Student: The target is a YokE-like PH domain-containing protein from Bacillota.

Target sequence: MTFYEQMVPLLSNLLEIGETLKAPIYGTLLQKKRNYTFGYLGLSENAILVSLLQGDSKKLKGTNRIPFSSIQKTKVRKSLFPLQYILQIYLTDGDMIKFRISKKVYGFATQEENLDIFLNKMKTYT

Starting minibinder: MSAISGYTLAEAIKFIREAVGEAKAAGDREFTREIIRDLRKWANDKRNSPEFRAFAREMIKILEQ

Folding the sequences together gives this model.
């Protein structure tokens, strides 16, 4: 199964009726003390869709659906070591979710285009 | 270790210049300090070309002004 073949089904399972999947990307959830979880992110009309992977396997570790209505603000900045974007999503309940997302992903030619769409949506929550 | 994996040199330079410009425009001291720290790693790594190391030092000078 190719990188693309797993990404879309795993994200689409998080869609609600009438929603469509947009801007699927690969990224890394940053957790405490250098704990990293690889996964897929996507957008629907109403939410950020997150499917987290177990280790380097293709097995699903967990999912998260982040309604846009639950977002207080976001911050997007560049990181230089390595060259990536850092996306911080601050929730109305006080939690913060942090992703590291490369502009370039081996085997996923549309990552750069989709990341641009994804980040432009995120920047609307200043 | 390659901090620019998957980027051409020109793409990496463009990304870095954009990040430096963003840090300078925002005036965010913590972000600026992080960017300078990363640039120093590149400037001090002799596996990088003299030209790229000089570029990294030039970017640091911009941020320290």
């Amino acid at each position: 199964m190719t990188f693309y073949e797993q990404m879309v089904p795993l994200l689409s399972n998080l869609l609600e009726i009438g929603e469509t999947l947009k801007a699927p990307i690969y990224g890394t959830l940053l957790q405490k003390k250098r704990n990293y979880t690889f996964g897929y992110l996507g957008l629907s009309e109403n939410a950020i869709l997150v499917s987290l992977l177990q280790g380097d396997s293709k097995k699903l570790k967990g999912t998260n659906r982040i309604p846009f209505s639950s977002i207080q603000k976001t911050k997007v900045r560049k990181s230089l070591f390595p060259l990536q974007y850092i996306l911080q999503i601050y929730l109305t309940d006080g939690d913060m979710i942090k992703f590291r997302i490369s502009k370039k992903v081996y085997g996923f030619a549309t990552q750069e285009e989709n990341l641009d769409i994804f980040l432009n949506k995120m920047k609307t929550y200043t | 270790m390659s901090a620019i994996s998957g980027y051409t040199l020109a793409e990496a330079i463009k990304f870095i210049r954009e990040a430096v410009g963003e840090a300078k425009a925002a005036g965010d001291r913590e972000f600026t300090r992080e960017i300078i720290r990363d640039l120093r790693k590149w400037a001090n790594d002799k596996r990088n070309s003299p030209e790229f190391r000089a570029f990294a030092r030039e970017m640091i000078k911009i941020l320290e002004q």

Tutor: Every structure and effect here is computed by structure prediction, with nothing measured in a lab.

Student: The first trial is F15K. In the binder's first helix, F15 rests against target K78, L80, L83, Q84 and Y85. What happens?

Tutor: Predicted affinity decreases sharply, and no reliable complex emerges. A charged lysine probably suits this largely nonpolar pocket poorly.

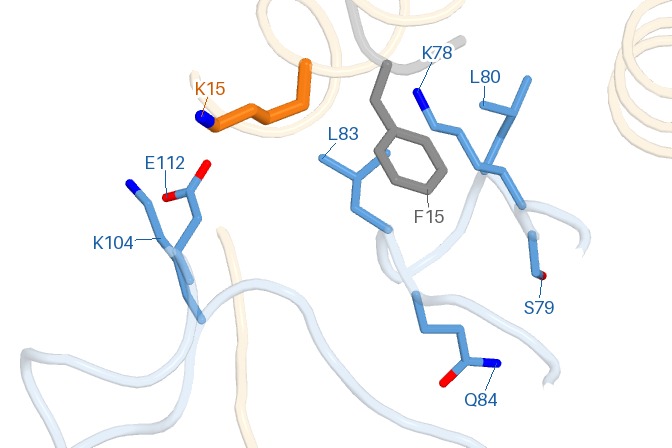
F15K beside target K78, L80 and L83, with the old side chain gray, the new one orange and target residues blue. Dashes in these pictures mark polar contacts in a single prediction; the text follows the consensus of the predictions, so the two can differ.

Student: What about F15Y, in that same pocket?

Tutor: The calculation strongly disfavors it, leaving the binding mode uncertain. Tyrosine adds only a hydroxyl, so the pocket may be sensitive to extra size or polarity.

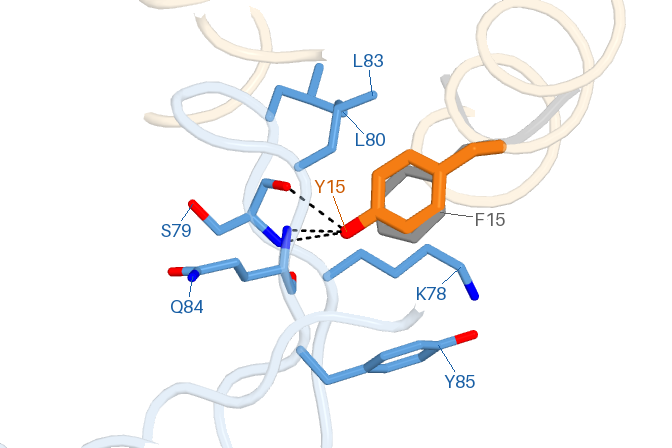
F15Y with target K78, L80, L83 and Y85.

Student: And Y7E/F15Q/E18D/D38I? Besides F15's contacts, loop residue Y7 touches target L83 and K104, E18 pairs with target K78, and D38 meets target L80 and F81.

Tutor: Predicted affinity decreases, with no dependable placement. Losing the aromatic rings may matter, but no single replacement can be blamed.

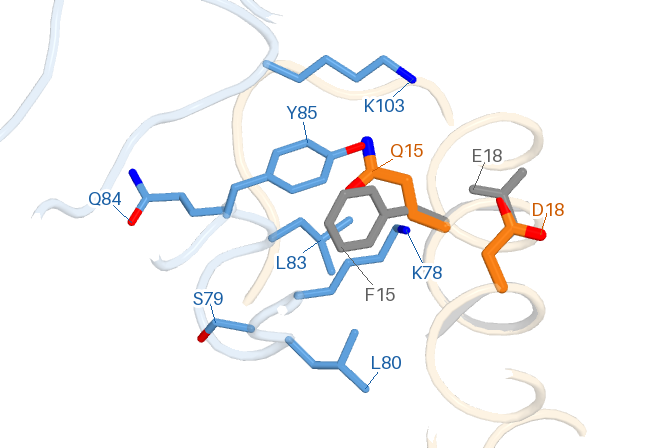
F15Q/E18D laid onto the earlier pose, near target K78, L80 and L83.

Student: How about F31W? F31, in the second helix, lies against target R77.

Tutor: This is favored by the calculation and becomes the current lead. W31 keeps R77, reaches target K78 and hydrogen-bonds to its backbone. The larger ring and its NH donor probably suit this exposed strand.

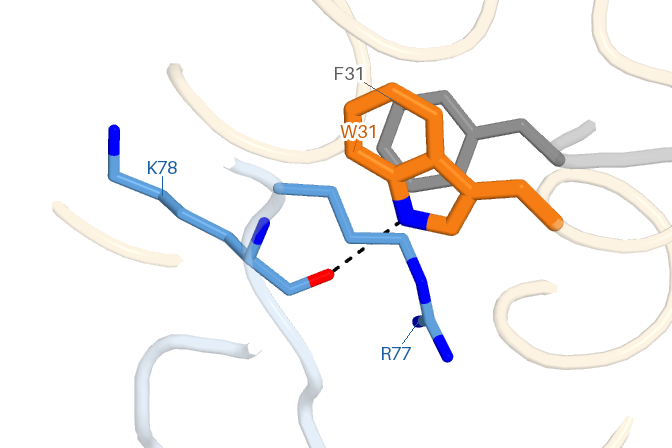
F31W with target R77 and K78.

Student: With W31 present, what does F15Y do? F15's neighbors are unchanged.

Tutor: Predicted affinity decreases against the current lead. Y15 hydrogen-bonds to the backbone of target S79 and Q84 and loses Y85. Those bonds may not repay the cost of burying a hydroxyl.

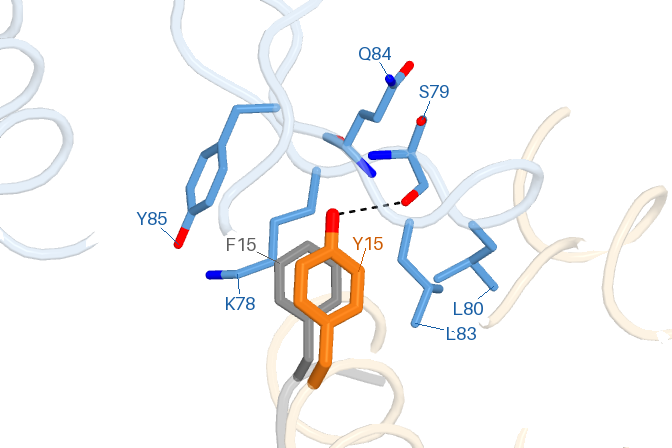
F15Y with target S79, Q84 and Y85.

Student: Next is E11I/A19S/E22P/D38Y. E11 forms a salt bridge with target K104, A19 and E22 meet target K78, and D38 touches target L80 and F81.

Tutor: The set is heavily disfavored by the calculation, and its placement is unreliable. Removing salt bridges or putting proline in a helix could each contribute.

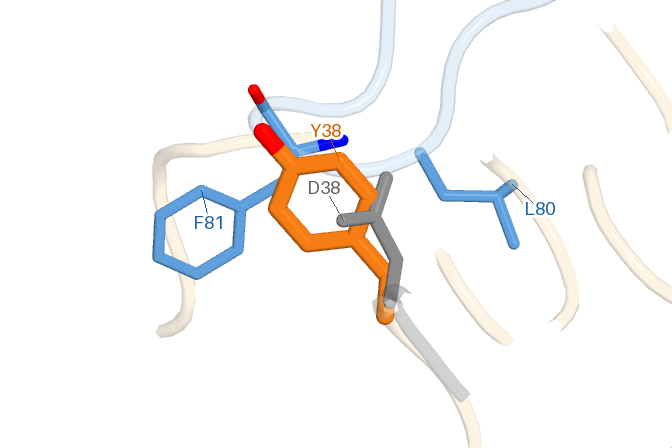
D38Y laid onto the earlier pose, beside target L80 and F81.

Student: What of W42Y? In the current lead, W42 sits on the second helix against target L80 and F81.

Tutor: Predicted affinity increases greatly, making this the current lead. Y42 keeps both neighbors and hydrogen-bonds to L80's backbone. Binder I16 also reaches target L83, while binder E34 and D38 gain hydrogen bonds to target S79 and F81's backbone, respectively. The smaller ring may let the target loop settle closer.

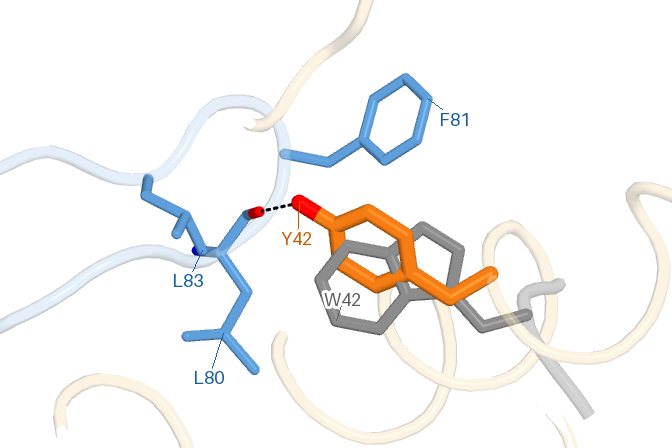
W42Y with target L80, F81 and L83.

Student: And E11A/F15M/I16V/E34R? E11 pairs with target K104, F15 fills its pocket, I16 touches target L80 and L83, and E34 engages target R77 and S79.

Tutor: A large decrease in predicted affinity follows, without a trustworthy complex. Arginine could repel R77, and the nonpolar replacements could loosen the fit, but their effects are inseparable.

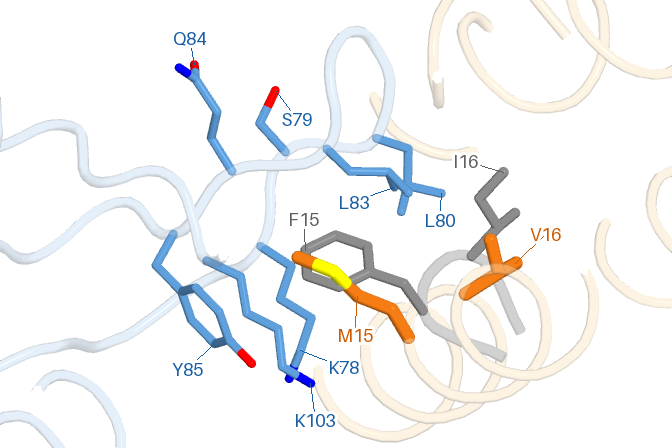
F15M/I16V near target K78, L80 and L83.

Student: How does F15Y fare alongside W31 and Y42? F15 still touches target K78, L80, L83, Q84 and Y85.

Tutor: The calculation disfavors it. Y15 again bonds to the backbone of target S79 and Q84, while binder E34 loses S79. The Y85 contact survives this time, so the buried hydroxyl is the likelier common problem.

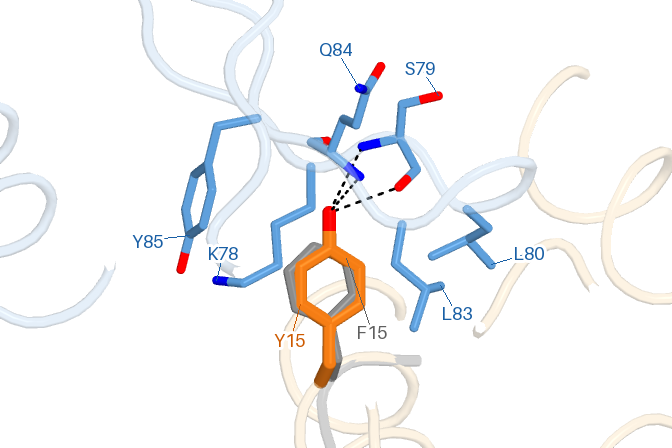
F15Y with target S79, Q84 and Y85.

Student: What about D38V? D38 lies against target L80 and F81 and hydrogen-bonds to F81's backbone.

Tutor: Predicted affinity decreases steeply. Valine touches both residues but cannot supply that bond, and binder I16, E34 and K41 lose contacts too. Aspartate probably helps position the loop, despite the greasy surroundings.

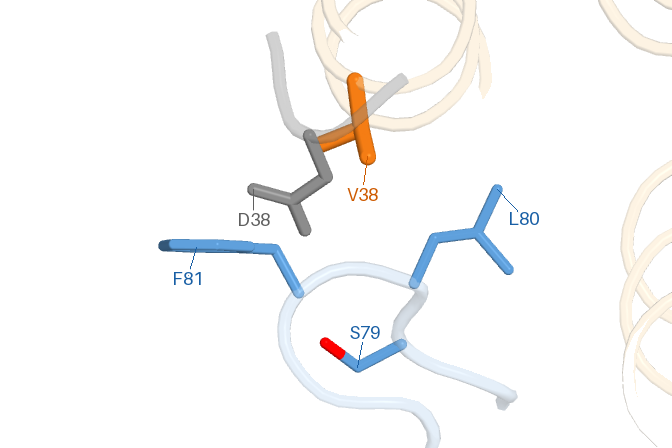
D38V with target S79, L80 and F81.

Student: Now A3G/I4M/I35L/E58R. A3 touches target F81 and P82 and forms a backbone hydrogen bond with target L83. I4 touches L83, I35 touches target L80, and E58, in the third helix, has no lasting target contact.

Tutor: The calculation favors the combination, which becomes the current lead. G3 keeps only the backbone bond, M4 and L35 retain their partners, and R58 stays off the interface. Binder W31 adds contact with target K78, and D38 bonds to L80's backbone. The fit may be subtly better, though no replacement can take individual credit.

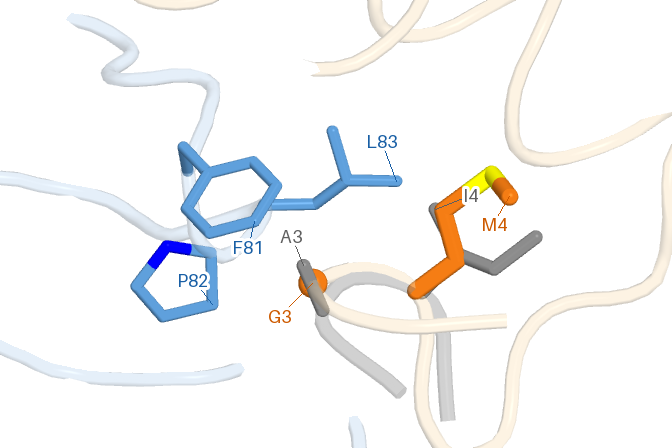
A3G/I4M with target F81, P82 and L83.

Student: And M4L, where methionine rests on target L83?

Tutor: Predicted affinity is essentially unchanged, so M4 stays. Leucine also touches L83, suggesting that either nonpolar side chain serves.

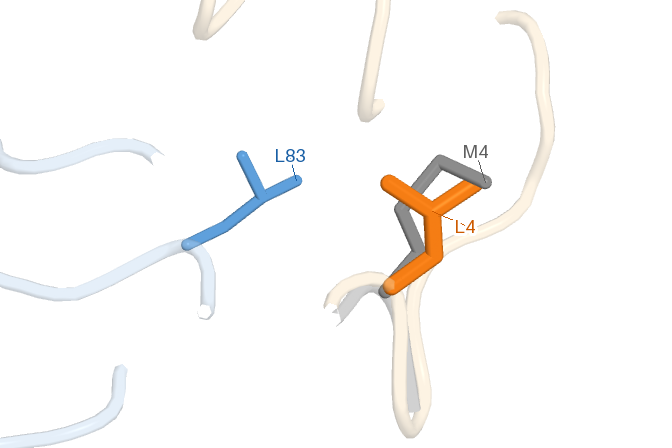
M4L with target L83.

Student: What does S5W/G6Y/F15L/A19D do? S5 and G6 only graze target K104, F15 occupies its pocket, and A19 touches target K78.

Tutor: It is strongly disfavored by the calculation, and the arrangement is uncertain. Crowding in the binder's loop, an underfilled pocket or the new charge might be responsible.

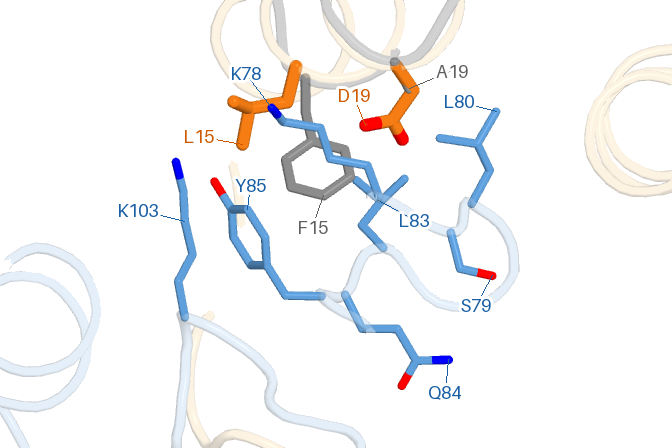
F15L/A19D laid onto the earlier pose, near target K78, L80 and L83.

Student: How about E34D? E34 has a salt bridge to target R77 and a hydrogen bond to target S79.

Tutor: The calculation is about neutral, and E34 stays. The shorter aspartate holds neither contact steadily, so these interactions seem dispensable.

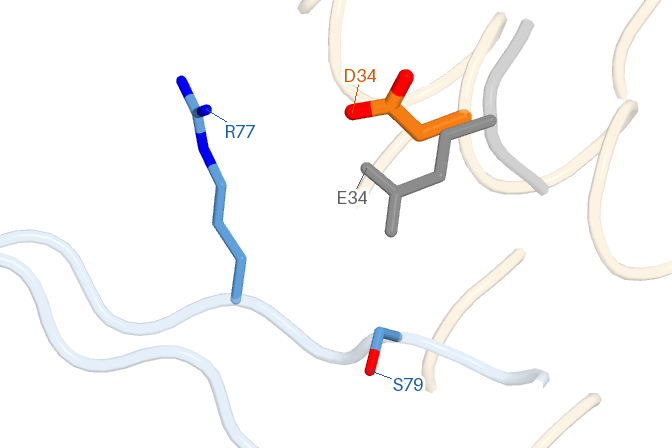
E34D with target R77 and S79.

Student: And M4E, at the position touching target L83?

Tutor: Predicted affinity decreases. Glutamate makes no stable contact, and binder G3 loses its backbone bond to L83. A nonpolar residue here probably holds the binder's N-terminal loop in place.

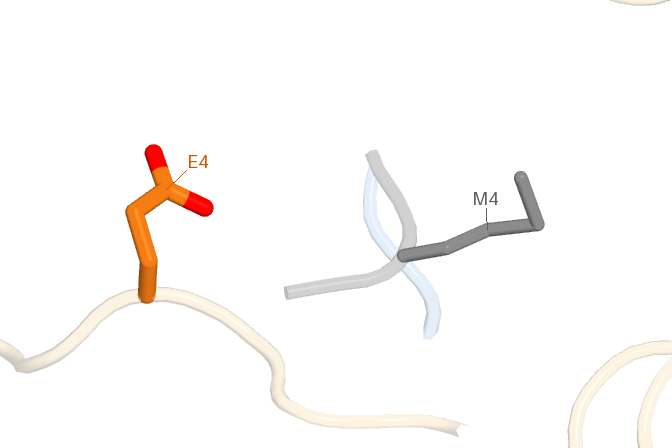
M4E, with the old binder laid onto the new pose and no target residue close enough to draw.

Student: What about K41Y? K41, in the second helix, leans on target F81.

Tutor: There is no appreciable change in predicted affinity, and K41 stays. Tyrosine also touches F81, apparently offering no advantage over lysine's hydrocarbon stem.

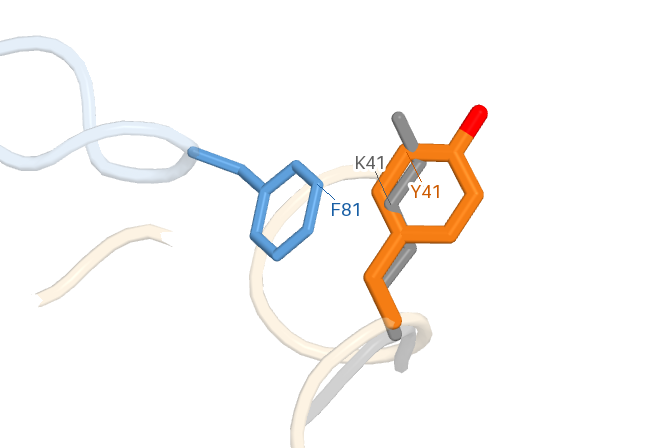
K41Y with target F81.

Student: Which design comes out best overall?

Tutor: The one carrying F31W, W42Y and A3G/I4M/I35L/E58R. Its interface is confidently modelled, and its predicted affinity is far above the starting design's.

Final sequence: MSGMSGYTLAEAIKFIREAVGEAKAAGDREWTRELIRDLRKYANDKRNSPEFRAFARRMIKILEQ

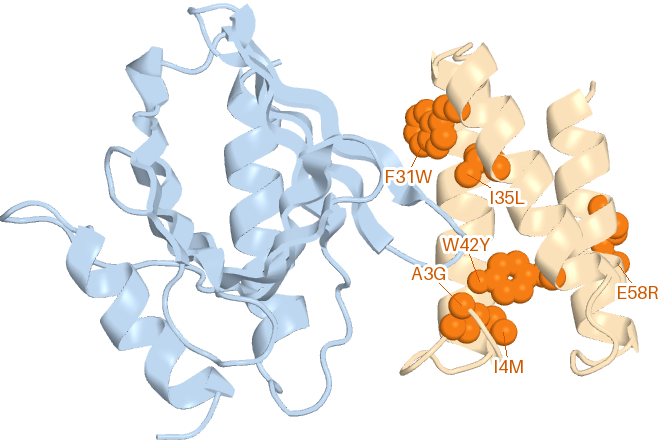
The final complex, with the target pale blue, the binder pale orange and side chains that differ from the start as orange spheres.

Student: So what does this target want from a binder?

Tutor: The predictions favor a nonpolar grip on the target's L80 to L83 loop, supported by hydrogen bonds to its backbone. On the binder, that means phenylalanine at 15, with I16, L35 and L39 around target L80, and methionine or leucine at 4 against target L83. Tyrosine at 42, aspartate at 38 and tryptophan at 31 each combine close contact with backbone bonding.

Binder E11, E18 and E22 complement target K104 and K78, though their individual worth is untested. Positions 34 and 41 tolerate the alternatives tried. The predictions argue against lysine or tyrosine at 15, valine at 38 and glutamate at 4.